The starting design is a 77-residue minibinder, modelled with its first strand paired against a strand of its target, a cytosolic protein from Streptococcus. The structures and binding effects described here may be plausible, but all are computed and none is measured.

Target sequence: MRKGTYGEMSTDEIYRRLGYERISLDMTTEIDGATHHGIDGVYHNPNGHLPYIIAEAKYGSARLSYLKNPEIKQMSREWIGDRLKDAVGGRKYQEIKHAVKTDNVGYQLVKVRKNGDIMINNLDAKANIIKP

Starting design: QSFAERDFVILPVPPESPSDLKERLLRRLRRESGSGRSAAELGFEPFLQEGQIVFIVDPDKPDLARRILRVARRLRR

This is the structural model for those sequences.
């Protein structure tokens, strides 16, 4: 989900402005229809408090994301675990697996409103927004 | 304190100077929360990056994120 409607920033551009570089190999688009089956983006900044970020984006009226399998929620640790190697390739996959074990990976939901305003929330292991 | 424990509100493409909008927004948020309250109630000072205003918001204050968005819309009119 890299592209939004006119006036909405792509997820890649959002994280680039925060100092991150996209490292996911699969540049999914709506054209191939794979965006609701794969990870939207994986980003890296060695100087960040979270060196790796795995992100899902929701845009405007498309905010209603549907899970393909009610047993496994999109962005849960299990869902990501099944897909991460394909998203970043074998070498980066091993680096990120290590970063997971050392709490150096963020799991984020990016909500982009139609007016371009953005809200980023962190997700727990079950893909719920982390609340106090 | 970690980045993983915080939410973000990002206000891209402001209609006027990002610095001016940031200061007007902070003034309005402070006034509406009960006079005399400081920007420290945000938890972190908002900052400017590439013409955007970035707020780091404590997840314990979910209504603050919504208020930032609402007030910013009104000020950009």
């Amino acid at each position: 989900m890299r592209k939004g409607t006119y006036g909405e920033m792509s997820t890649d551009e959002i994280y680039r402005r925060l100092g991150y570089e996209r490292i996911s190999l699969d540049m999914t688009t709506e054209i191939d229809g794979a965006t609701h089956h794969g990870i939207d983006g994986v980003y890296h900044n060695p100087n960040g408090h979270l060196p790796y970020i795995i992100a899902e984006a929701k845009y405007g009226s498309a905010r209603l994301s549907y899970l393909k399998n009610p047993e496994i929620k999109q962005m849960s640790r299990e869902w990501i675990g099944d897909r991460l190697k394909d998203a970043v390739g074998g070498r980066k996959y091993q680096e990120i697996k290590h970063a997971v074990k050392t709490d150096n990976v963020g799991y984020q939901l990016v909500k982009v409103r139609k007016n371009g305003d953005i809200m980023i929330n962190n997700l727990d292991a079950k893909a719920n927004i982390i609340k106090p | 304190q970690s980045f993983a424990e915080r939410d973000f509100v990002i206000l891209p493409v402001p209609p006027e100077s990002p610095s001016d909008l940031k200061e007007r927004l902070l003034r309005r948020l402070r006034r509406e929360s009960g006079s005399g309250r400081s920007a420290a109630e945000l938890g972190f000072e908002p900052f400017l990056q590439e013409g955007q205003i970035v707020f780091i918001v404590d997840p314990d204050k979910p209504d603050l994120a919504r208020r930032i968005l609402r007030v910013a819309r009104r000020l950009r009119r």

Binder F8 and I10 make backbone hydrogen bonds with target I120 and I118. The binder's second helix lies over target M119, R113 and D117, while binder Q49, E50 and Q52 meet the target helix around R17. Each new design is compared with the working design, the best so far.

Does E50D+Q52S improve binding to the target?

Prediction: No, it is a regression. Binder E50, in a loop, forms a salt bridge with target R16, and both it and Q52, on the third strand, rest against target R17. With both side chains shortened, the binder has no reliable placement. Lost reach may be the cause, though the swaps cannot be judged separately.

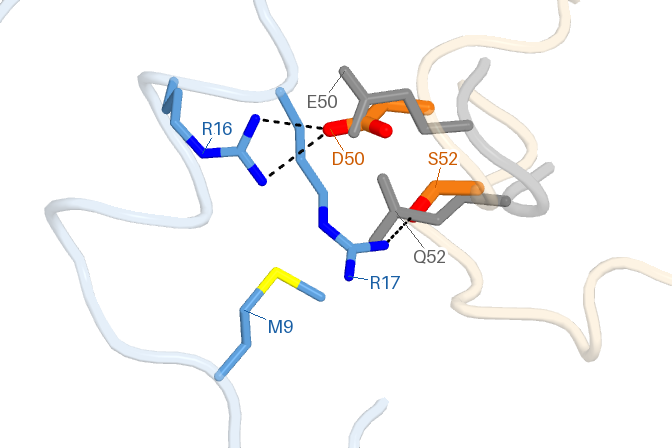
E50D+Q52S near target M9, R16 and R17, with old side chains gray, new ones orange and target residues blue. Each close-up shows one of several predicted models, with close polar atoms joined by dashes; a bond that most other predictions lack is treated as absent in the text.

True or false: R6N+L11F binds less tightly than the working design.

Prediction: True, it binds less tightly. On the binder's first strand, R6 makes a backbone hydrogen bond to target N122, and L11 lies against target D117. The variant's position is uncertain, and either the lost charge or the bulkier ring could be responsible.

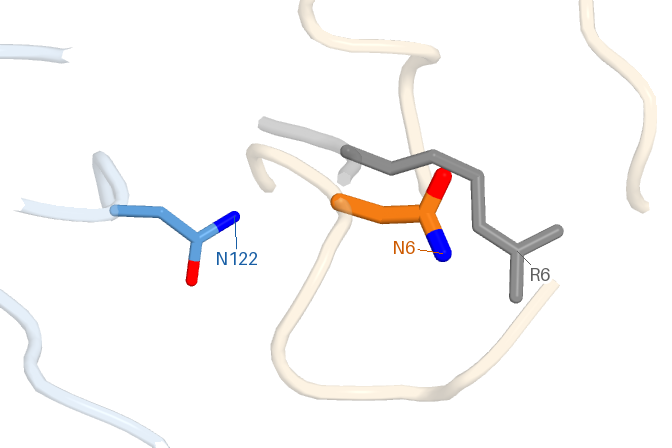
R6N beside target N122.

Should R6S be considered a downgrade?

Prediction: Yes, a large one. This swap alone leaves the binding mode unresolved. Serine could in principle make the same backbone bond to target N122, so the contacts do not explain the loss.

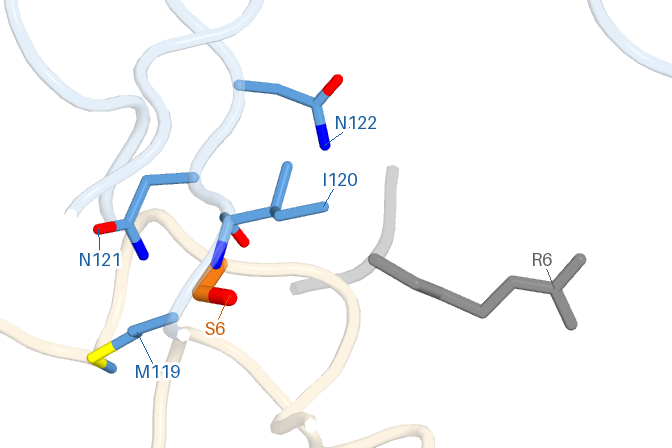
R6S laid onto the earlier design's pose, with target M119, I120, N121 and N122.

Is P59Q an improvement in binding?

Prediction: Yes, an improvement. Binder P59, in a loop, only grazes target I130 and P132. The longer glutamine settles against I130, and binder P62 now meets target P132. This closer fit seems to outweigh a new approach between the positive charges of binder R73 and target R113. P59Q joins the working design.

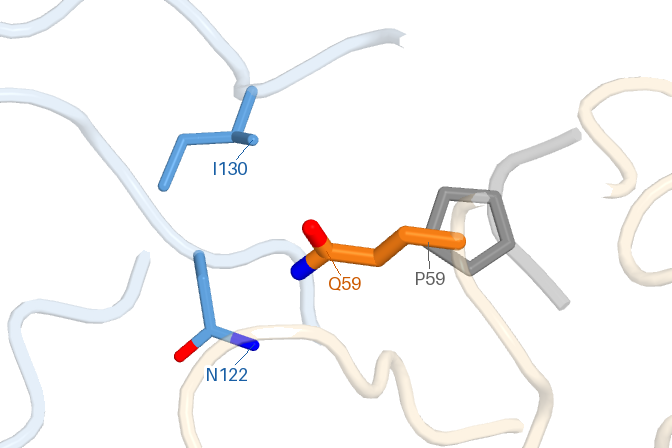
P59Q with target N122 and I130.

True or false: Q52P weakens binding.

Prediction: True, and by a wide margin. Binder Q52 now just brushes target M9 and R17, yet with proline no dependable pose emerges. Proline lacks a backbone NH and restricts the chain, so it may disturb the binder's third strand.

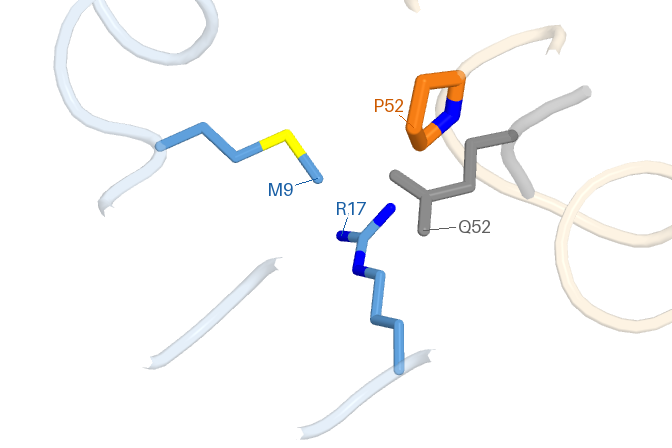
Q52P with target M9 and R17.

We would like to know whether I10N is a downgrade.

Prediction: Yes, a steep one. Binder I10 pairs its backbone with target I118 and nestles its side chain against target L18 and I118. With asparagine, the complex is poorly defined, probably because a polar amide is costly to bury on this hydrophobic patch.

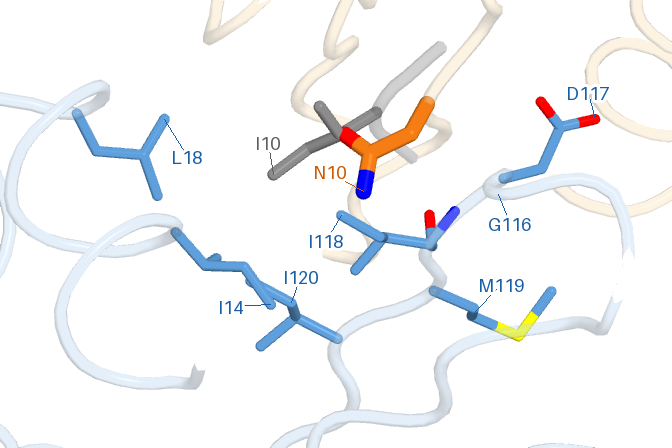
I10N laid onto the earlier design's pose, with target I14, L18 and G116 through I120.

Does Q49L bind the target better?

Prediction: No, it is a step back. Binder Q49, on the second strand, hydrogen bonds to the backbone of target R17. Leucine cannot make that bond and only skims target R17 and L18, while binder Q59 loses touch with target I130. This spot appears to suit a polar tip.

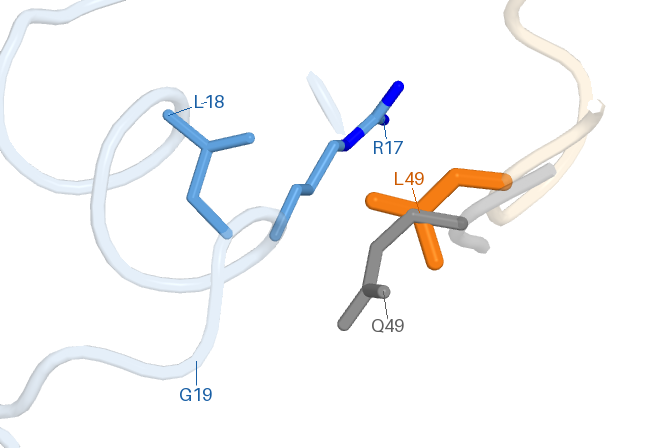
Q49L with target R17, L18 and G19.

True or false: R76H binds less tightly than the working design.

Prediction: True, much less tightly. Binder R76, on the second helix, forms a salt bridge with target D117. Histidine is shorter and mostly uncharged, so it likely cannot replace that pairing, and the variant cannot be placed with confidence.

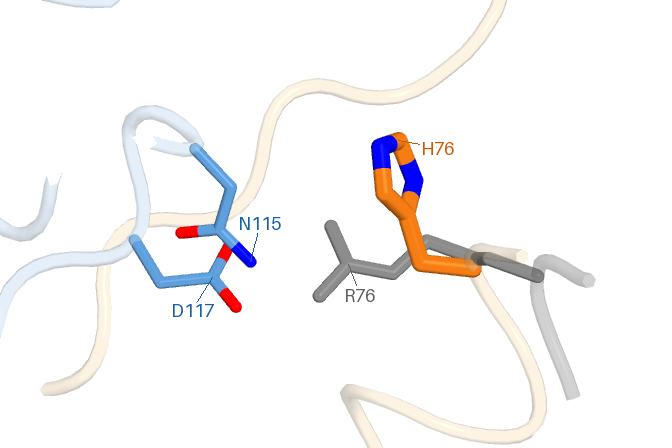
R76H laid onto the earlier design's pose, with target N115 and D117.

Should D7A count as a downgrade?

Prediction: Yes, a severe one. Binder D7, on the first strand, sits against target N121 and hydrogen bonds to it and to the backbone of target N122. Alanine has no polar group to offer, which may be why the docking becomes uncertain.

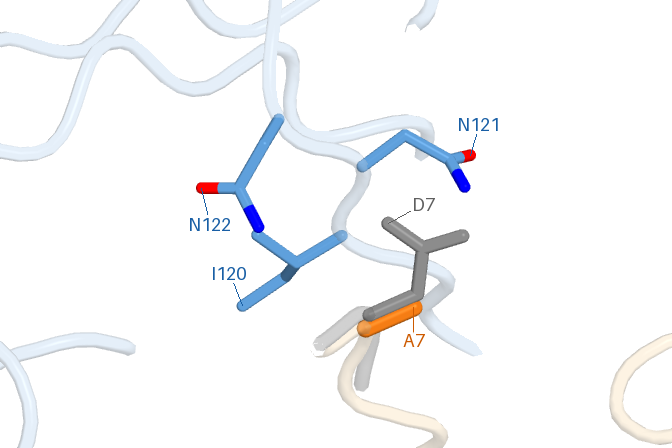
D7A with target I120, N121 and N122.

Does D7N+P12R represent an improvement?

Prediction: No, a major regression. Asparagine keeps a polar group facing target N121, while arginine replaces a compact first-strand proline that lies on target G116. No clear pose results. Crowding near G116 is plausible, but this pair alone cannot assign the blame.

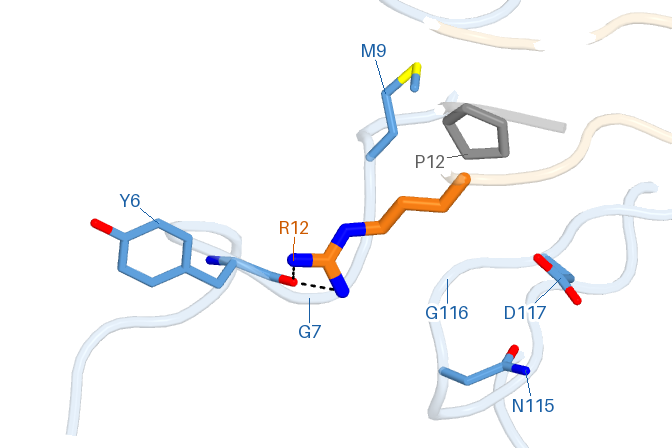
P12R with target Y6, G7, M9, N115, G116 and D117.

True or false: E5R+F8I loosens binding.

Prediction: False; it binds more tightly. Binder E5, in the opening loop, has no lasting contact. Arginine there lies against target L50 and N122, forms a salt bridge with D103 and hydrogen bonds to the backbone of V105. Binder I8 keeps the backbone pairing and packing that F8 had with target I120.

Elsewhere, binder D7 loses its bond to target N122, and binder R73 no longer crowds target R113. The new arginine contacts suggest a reason for the gain, though neither swap is tested alone. Both are carried forward.

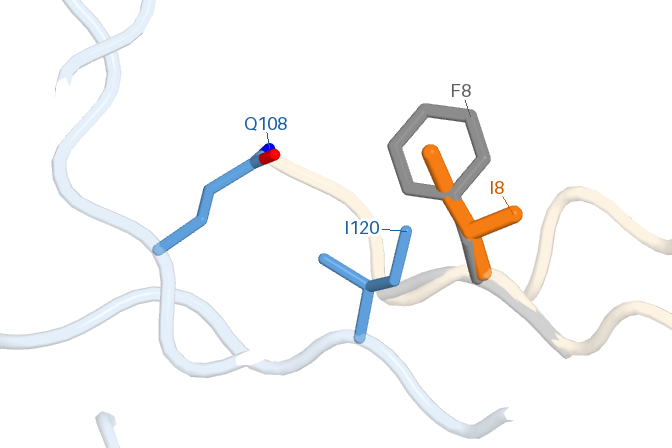
F8I with target Q108 and I120.

Is R66I a downgrade from the working design?

Prediction: Yes, a substantial one. At this second-helix position, arginine and isoleucine both make only glancing contact with target M119. Binder E50 stops packing against target R17, but the contacts hardly account for so large a drop.

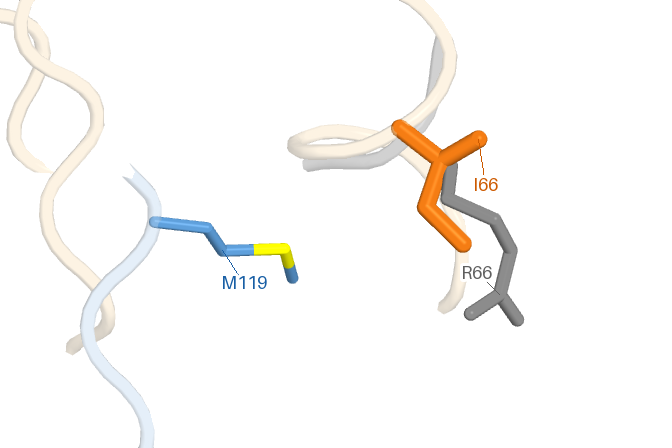
R66I with target M119.

Does V9M improve binding?

Prediction: No, it is a large regression. Binder V9, on the first strand, lightly touches target I118. Methionine reaches target M119, but binder A65 loses its own contact there. The longer side chain may be wedging the second helix away from the target.

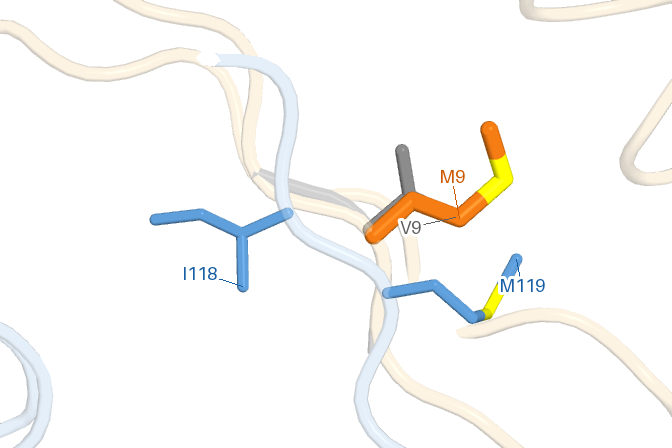
V9M with target I118 and M119.

True or false: R5D+R6L binds less tightly than the working design.

Prediction: True, far less tightly. The binder no longer finds a convincing position. Aspartate would put a negative charge where binder R5 pairs with target D103, and leucine replaces R6, whose backbone bonds to target N122. Repulsion may contribute, but losing R6 was already costly in R6S.

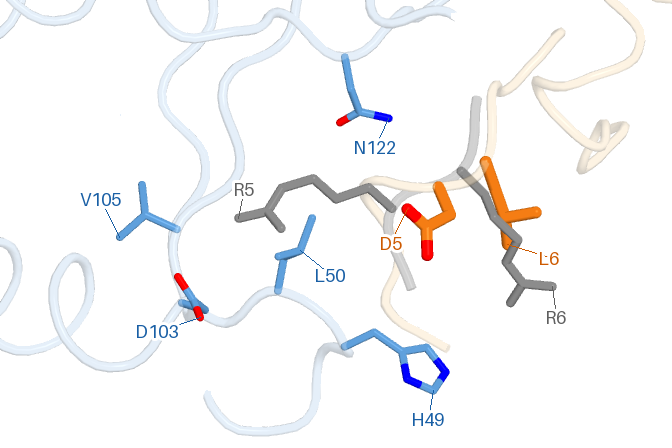
R5D+R6L with target H49, L50, D103, V105 and N122.

Should D7N on its own be considered a downgrade?

Prediction: No, an upgrade. Asparagine keeps the hydrogen bond to target N121, with less packing. Binder R5 gains hydrogen bonds involving target D103 and N122, and binder F3 takes over from I10 against target L18. Position 7 apparently needs hydrogen bonding more than charge. This casts suspicion on P12R in the earlier pair, although the working design has changed since. D7N stays.

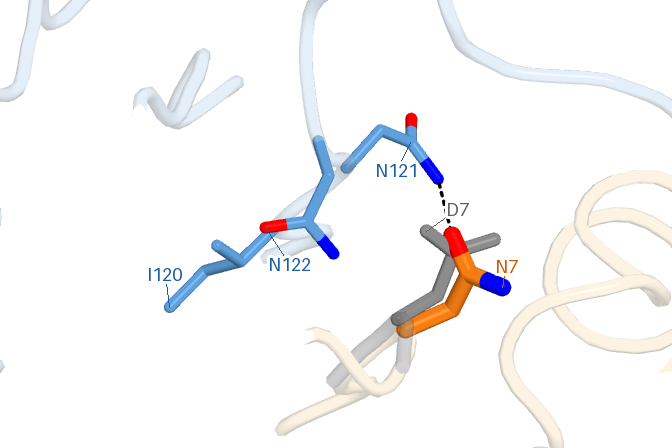
D7N with target I120, N121 and N122.

Does L26V+E50P represent an improvement in binding?

Prediction: Yes, an improvement. Binder position 26, in the first helix, makes no steady target contact before or after. Binder P50 keeps the backbone hydrogen bond to target R17 but gives up the glutamate's packing on R17 and salt bridges with R16 and R17. Binder P62 also loses a contact with target K131.

Proline may stiffen the loop, and it removes a negative charge near target E13, but neither swap can be credited alone. Both are kept.

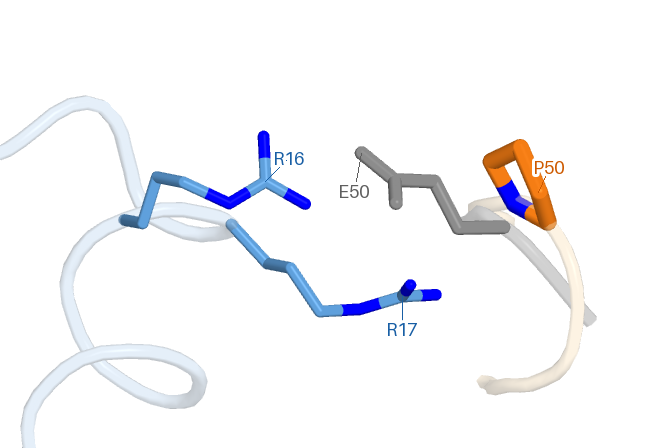
E50P with target R16 and R17.

That makes the best design E5R+D7N+F8I+L26V+E50P+P59Q, predicted to bind far better than the start, with a confidently modelled interface.

Final design: QSFARRNIVILPVPPESPSDLKERLVRRLRRESGSGRSAAELGFEPFLQPGQIVFIVDQDKPDLARRILRVARRLRR

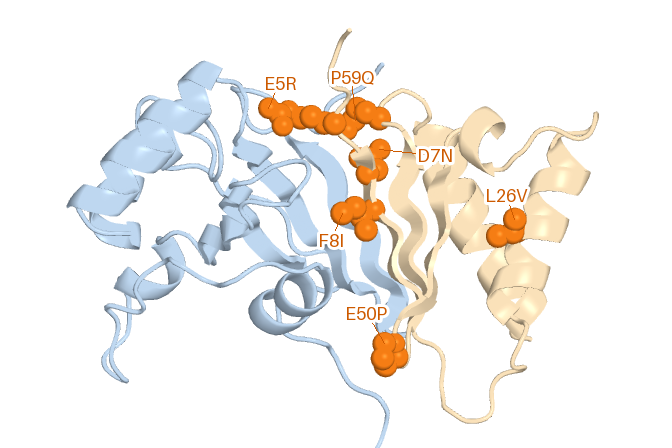
The final complex, with the target pale blue, the binder pale orange and side chains that differ from the start as orange spheres.

For this target, the predictions favor a binder strand paired with target I118 and I120, with hydrophobic side chains such as isoleucine at binder positions 8 and 10. They favor a small residue at 9, which leaves room for binder A65 on target M119, and a hydrogen-bonding residue at 7, preferably asparagine, facing target N121.

Around that strand, the favored design has arginines at binder positions 5 and 76, meeting target D103 and D117. Glutamines at 49 and 52 engage target R17, and another at 59 reaches target I130 and N122. Proline fits the loop at 50, where a salt bridge appears dispensable. Binder R6 and R66 are worth keeping, though their contacts do not reveal why.

The predictions argue against a polar residue at binder position 10, methionine at 9, alanine at 7, leucine at 49, proline at 52 and histidine at 76. An acid at 5 and bulky residues at 11 or 12 are also suspect, though these were seen only alongside other swaps.